# A nanobody against an SMI1/KNR4 family protein

The surface this nanobody covers, on an SMI1/KNR4 family protein from Gammaproteobacteria, combines a helical patch of charged and aromatic side chains, a few strand residues and several glycine-rich loops.

Target sequence: MNFTHIEEYFLNKLPKAYREFMLEVGGGHFGDVFLYGVEDLIERNECYETKEYAPGWIAIGDDGGGRAIIISFSDDDPQVFIVDHGVMEPDEAEQVFDCFTSWKASYFSL

Starting nanobody (VHH): QVQLVESGGGLVQAEGSLRLSCLVSGDIFGLNLLGWYRQAPGKQREFVARIIGDSRIRYADSVRGRFTISKDNSKKTLYLQMGSLQPEDTAVYYCRLLDFGDYWGQGTQVTVSS

Computed backbone of the complex, before any changes:
Amino acid sequence: MNFTHIEEYFLNKLPKAYREFMLEVGGGHFGDVFLYGVEDLIERNECYETKEYAPGWIAIGDDGGGRAIIISFSDDDPQVFIVDHGVMEPDEAEQVFDCFTSWKASYFSL
Amino acid sequence: QVQLVESGGGLVQAEGSLRLSCLVSGDIFGLNLLGWYRQAPGKQREFVARIIGDSRIRYADSVRGRFTISKDNSKKTLYLQMGSLQPEDTAVYYCRLLDFGDYWGQGTQVTVSS
């Protein structure tokens, strides 16, 4: 699994905890959350215009109810947020977990 | 199970109009990212238009000003109004739902004669 093209697109390194999860498991449906596969990350973030509305962040999935799940590139085990697709601004996002590994341990609960 | 079914394709003369529909059915909770794509013979599938949420709309440069995307949430239907059609618009047109998954229709043929 190669993350280079994603990191070049965002000009950032993927958070370590997220990268490790994607290497071990990958995307898919986890309860009420759909996490994007590595091969779809660029296209999904192009669709949401993440680089324009949330620079320094990446959308990694959605809840099917009109909200994207976003994490910041600034931390190896980042806080997990949800935000309305139509907004995509981190200042409007709701924090749902203190870090990605805790969210994973909860089986990606919201 | 999610299913997308396109309709409204056909043969039309250049400068004509067509309206495509895409009915979304099954176990869906949202219509928050919908789009149209097309594939001409011997070419890669390309983006045409998308609607994000209820109001954010984007078009490929090649169709801007001629095509209009819209949806009706109550009918679970995505539309593409195509005007000023040209022979280069000839393609199979696909609808796509990118909400809680990634779902494609089987496509509808649009053929524009000169």

Numbering runs sequentially along each chain and follows no antibody scheme. On the target, the helical patch includes E43, R44, C47 and Y48, with E49 just beyond it. The strands contribute H29, V33, F34 and D62, and the loops include D63 to G66 and H85 to M88. Every change below is in the binder.

All structures and outcomes here are computed predictions, and real binding may differ.

## N32Y

Relative to the starting design, N32Y in CDR1 is predicted to bind better. The asparagine rests against target G66, while the tyrosine covers G65 as well. Glycines leave their backbone exposed, and a flat ring plausibly suits such a surface. The change is carried forward.

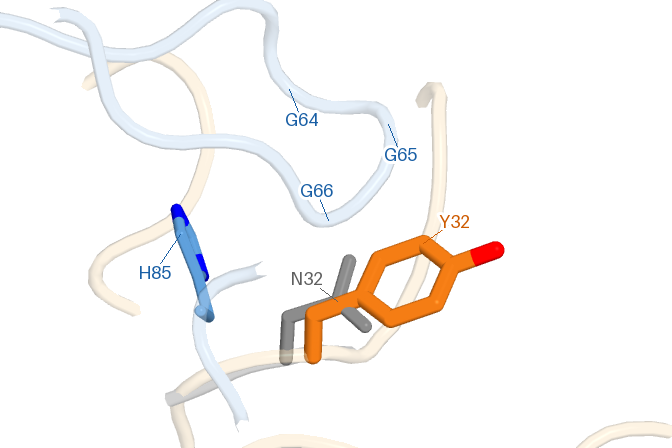
N32Y beside target G64, G65, G66 and H85, with the old side chain gray, the new one orange and target residues blue. The close-ups each come from a single predicted structure, whose polar contacts are dashed; only those that persist from model to model count as bonds in the text.

## L33A

L33A in CDR1 is predicted to weaken binding. The leucine lies against target C47 and Y48, whereas alanine only grazes Y48. Binder I52 gains contact with Y48, but binder L98 loses its backbone hydrogen bond to target R44. The helical patch seems to need the larger hydrophobic side chain, and leucine stays.

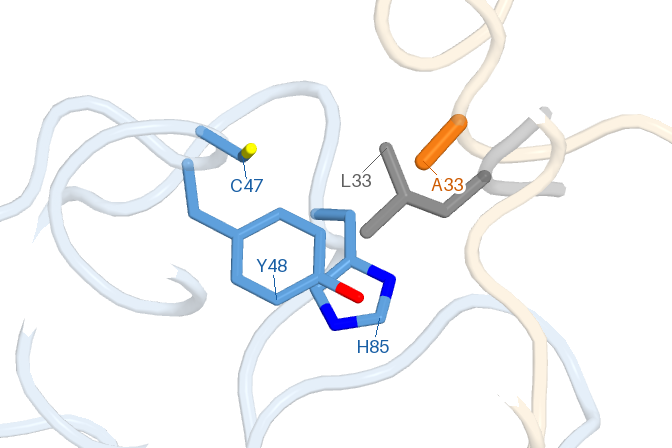
L33A with target C47, Y48 and H85.

## L98M

The CDR3 mutant L98M behaves in the model as a greatly improved binder. Methionine keeps the leucine's backbone hydrogen bond and packing with target R44, and also reaches C47. Its long, flexible side chain probably fits along the helix better than branched leucine does. It joins N32Y in the best design so far.

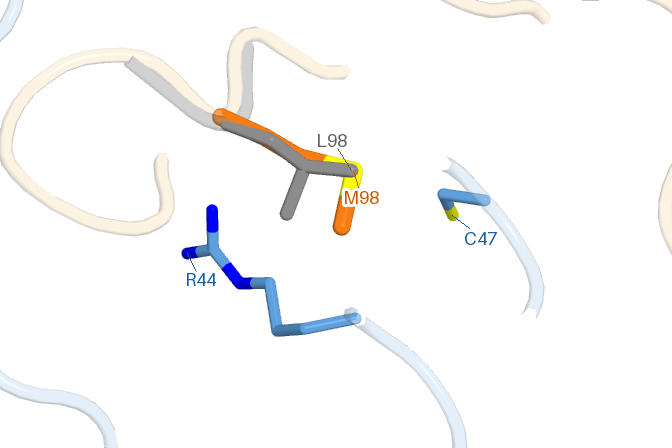
L98M with target R44 and C47.

## G101R

Compared with the best design so far, G101R in CDR3 is predicted to bind far worse. The glycine backbone hydrogen-bonds to target R44, which the arginine hardly meets. Binder M98 also loses its bond to R44, although binder D99 gains one. A side chain here may disturb the way the loop presents its backbone. Glycine is kept.

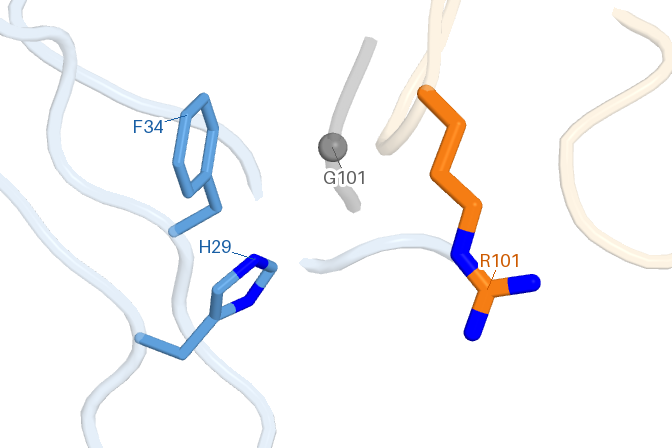
G101R with target H29 and F34.

## D102V

D102V in CDR3 is expected to weaken binding sharply, and is dropped. The aspartate only brushes target R44, yet with valine the model cannot place the binder reliably. So faint a contact does not explain the loss.

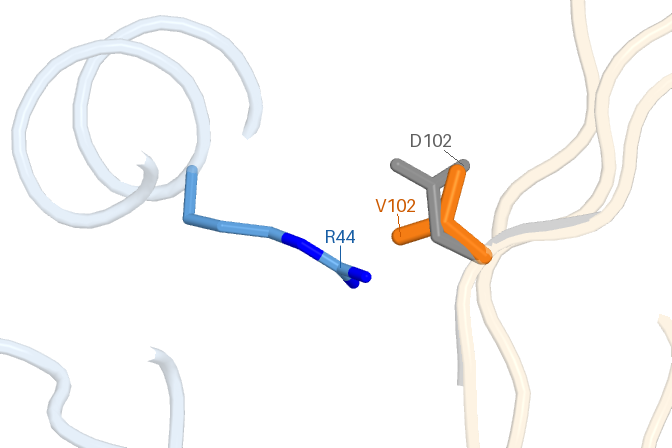
D102V near target R44, with the mutant laid onto the earlier design's pose.

## F29K

The CDR1 mutant F29K comes out as an improved binder in the prediction. Phenylalanine touches target G64. Lysine lies along both G64 and G65 and hydrogen-bonds to the backbone of D63. Its flexible chain can follow the loop, and its amine offers a donor that the ring lacks, which may account for the gain. The best design so far now carries F29K, N32Y and L98M.

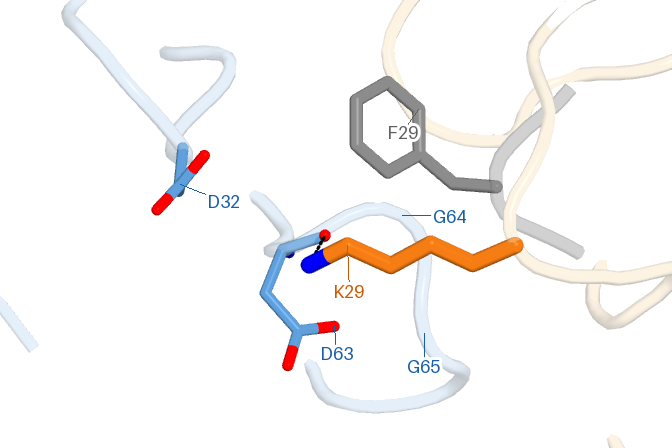
F29K with target D32, D63, G64 and G65.

## R50W

Against the best design so far, R50W in CDR2 is expected to bind worse. Arginine sits against target C47, and tryptophan spreads over E43 and E46 too. However, binder L33 loses C47, binder K29 loses target G65, and binder R58 loses a hydrogen bond to target Y53. The wider contact appears to come at the expense of the fit elsewhere, so arginine remains.

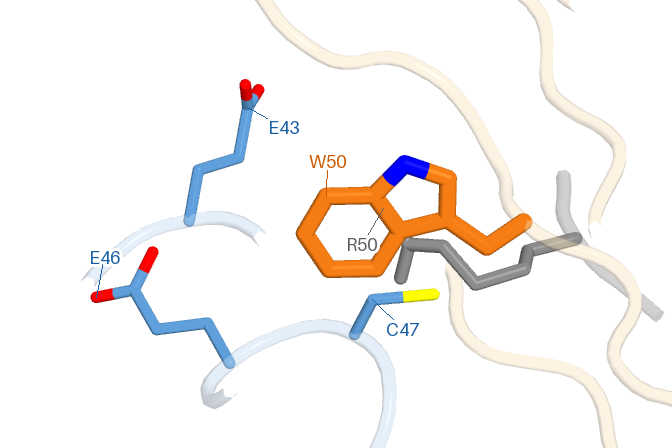
R50W with target E43, E46 and C47.

## Y32I

Y32I in CDR1 is predicted to weaken binding greatly. Isoleucine keeps target G66 and picks up H85, but gives up G65. Asparagine also misses G65, which suggests that a ring spanning both glycines is more useful than hydrophobic character alone. Tyrosine is retained.

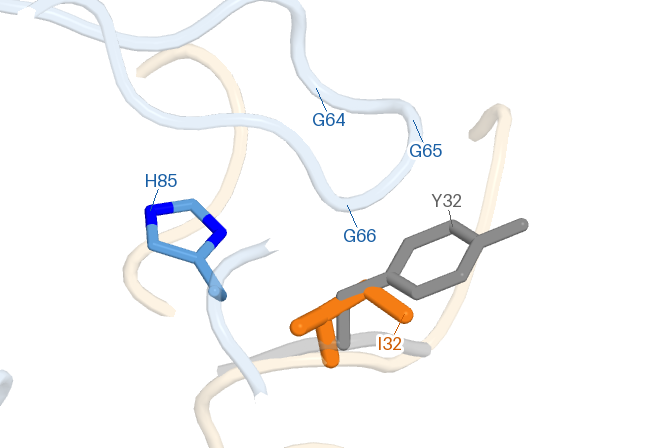
Y32I with target G64, G65, G66 and H85.

## R50E

The CDR2 mutant R50E is modelled as a poorer binder and is set aside. Glutamate still touches target C47, but binder R58 loses its salt bridge to target E49. As with tryptophan, binder L33 slips off C47 and binder K29 off target G65. Both replacements remove a positive charge near an acidic part of the target, a possible shared cause.

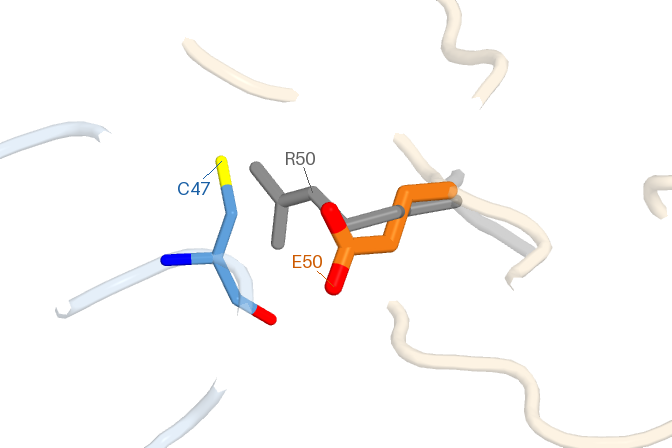
R50E with target C47.

## D99S

Relative to the best design so far, D99S in CDR3 is predicted to bind worse. The aspartate lies close to target D62, an apparently unfavorable pairing of like charges. Serine removes it and hydrogen-bonds to the backbone of target G64, while binder Y32 gains contact with target H85. These contacts look helpful and do not account for the outcome. Aspartate stays.

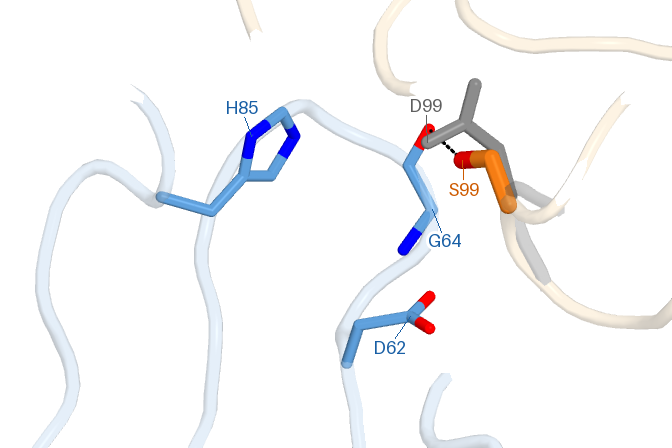
D99S with target D62, G64 and H85.

## R56W

R56W in CDR2 lowers predicted binding. Arginine hydrogen-bonds to the backbones of target Y48 and H85, forms a salt bridge with E49 and leans on Y53. Tryptophan lies against Y48, E49 and Y53 but makes none of those polar bonds. Packing alone seems an incomplete substitute, and the change is not kept.

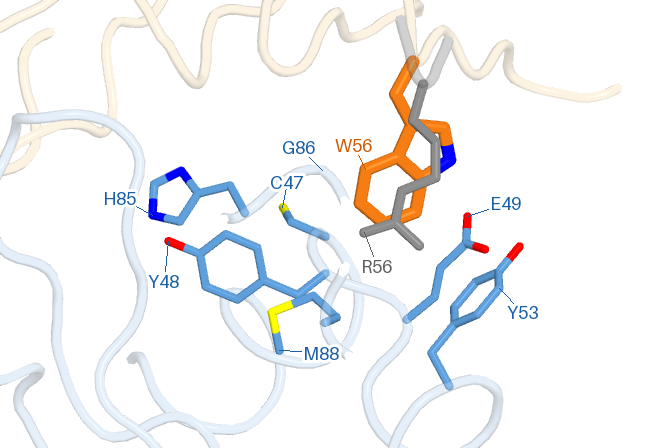
R56W with target Y48, E49, Y53, H85 and G86.

## G53P

The CDR2 mutant G53P behaves as a much weaker binder in the model. Glycine just skims target H85 and G86. Proline makes firmer contact with H85, but binder I52 loses its own contact there, and binder K29 loses target D63 and G65. Proline's rigid backbone may reshape CDR2 and shift the whole binder. Glycine remains.

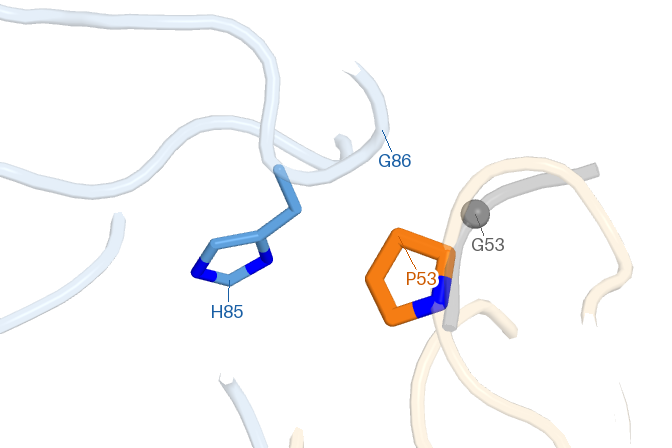
G53P with target H85 and G86.

## Y103S

Y103S in CDR3 is predicted to bind about as well as the best design so far. The tyrosine only grazes target H29, and serine has no consistent contact. Binder K29 trades its contacts with target D63 and G65 for a salt bridge with D32. Position 103 appears peripheral, and with no gain the change is not adopted.

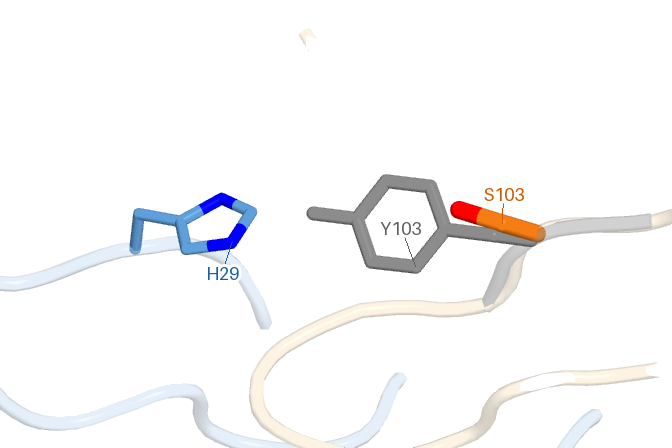
Y103S with target H29.

## D102Q

D102Q in CDR3 is expected to weaken binding. Where aspartate brushes target R44, glutamine brushes D40, E43 and R44 without engaging any of them firmly. Binder F100 loses target G64, and binder K29 again moves from target D63 and G65 to D32. Keeping the side chain polar is apparently not enough, so aspartate stays.

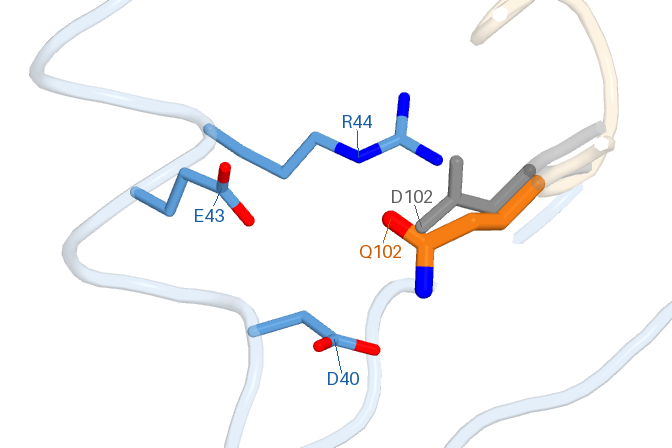
D102Q with target D40, E43 and R44.

## D102E

The CDR3 mutant D102E is computed to be a far poorer binder, and is dropped as well. Glutamate keeps the charge but brings it close to target D40, where repulsion is plausible. That cannot explain the losses with neutral valine and glutamine. Aspartate's particular size and polarity may support the loop's shape, though the contacts do not establish this.

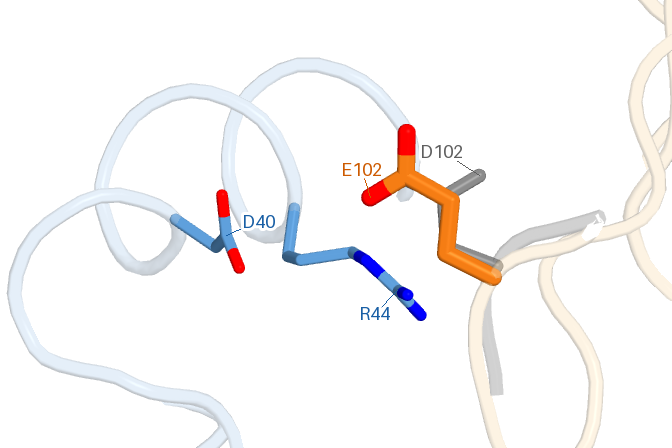
D102E with target D40 and R44.

## G101T

Compared with the best design so far, G101T in CDR3 is expected to bind far worse. Glycine bonds to target R44 through its backbone, while the threonine mutant yields no trustworthy arrangement of the complex. Since small, neutral threonine fares badly along with arginine, the position likely needs glycine's compactness or backbone freedom. Glycine is kept.

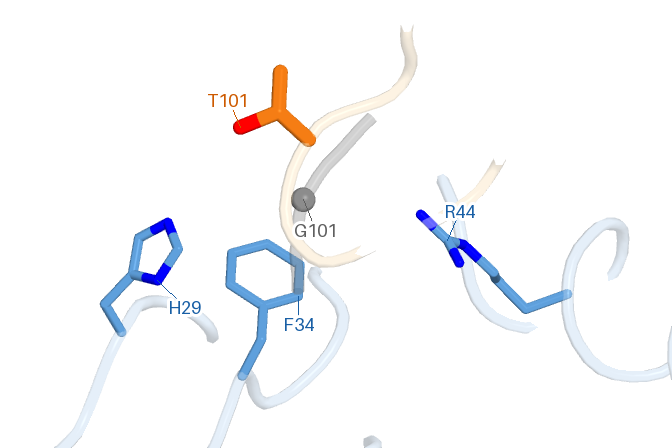
G101T with target H29, F34 and R44.

## R56V

R56V in CDR2 is predicted to weaken binding severely. Valine touches only target G86, giving up the arginine's bonds to Y48, E49 and H85 and its packing with Y53. Tryptophan retains some of that packing and costs less, which suggests that both reach and polar bonding matter. Arginine remains.

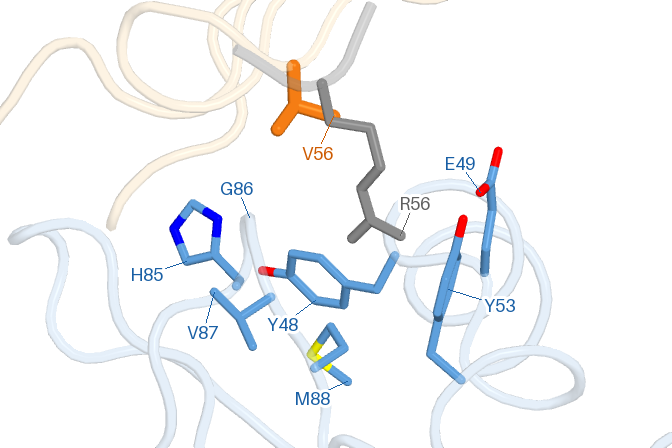
R56V with target Y48, E49, Y53, H85 and G86.

## The final design

The best design overall carries F29K, N32Y and L98M. It is predicted to bind far better than the starting nanobody, and its interface is modelled with confidence.

Final sequence: QVQLVESGGGLVQAEGSLRLSCLVSGDIKGLYLLGWYRQAPGKQREFVARIIGDSRIRYADSVRGRFTISKDNSKKTLYLQMGSLQPEDTAVYYCRLMDFGDYWGQGTQVTVSS

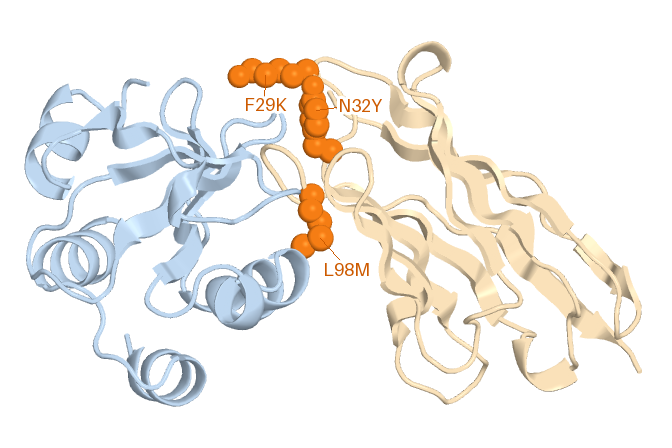
The whole final complex, with the target pale blue, the binder pale orange and the side chains that differ from the start as orange spheres.

## What this target wants from a binder

Along the target's D63 to G66 loop, the predictions favor side chains that cover exposed backbone: a lysine that can also donate a hydrogen bond at binder position 29, and a tyrosine ring at 32. On the helical patch, they favor hydrophobic reach, with binder L33 against target C47 and Y48 and binder M98 against target R44 and C47.

In CDR2, arginine is preferred at 50 and 56, with R56 linking target Y48, E49 and H85. Other modelled contacts come from binder I52 on target H85, binder R58 paired with target E49, and binder R96 paired with target E43. Binder F100 lies against target H29, D32, V33, F34 and G64. None of those four positions is varied here, so their importance rests on the structure alone.

The predictions argue against replacing the binder's glycines at 53 and 101, shrinking L33, or trading the CDR2 arginines for aromatic bulk. They also favor keeping binder D99 and D102, although neither shows a clearly helpful contact, while position 103 tolerates serine. On this surface, an added contact or a relieved charge clash is worth judging together with what shifts across the rest of the interface.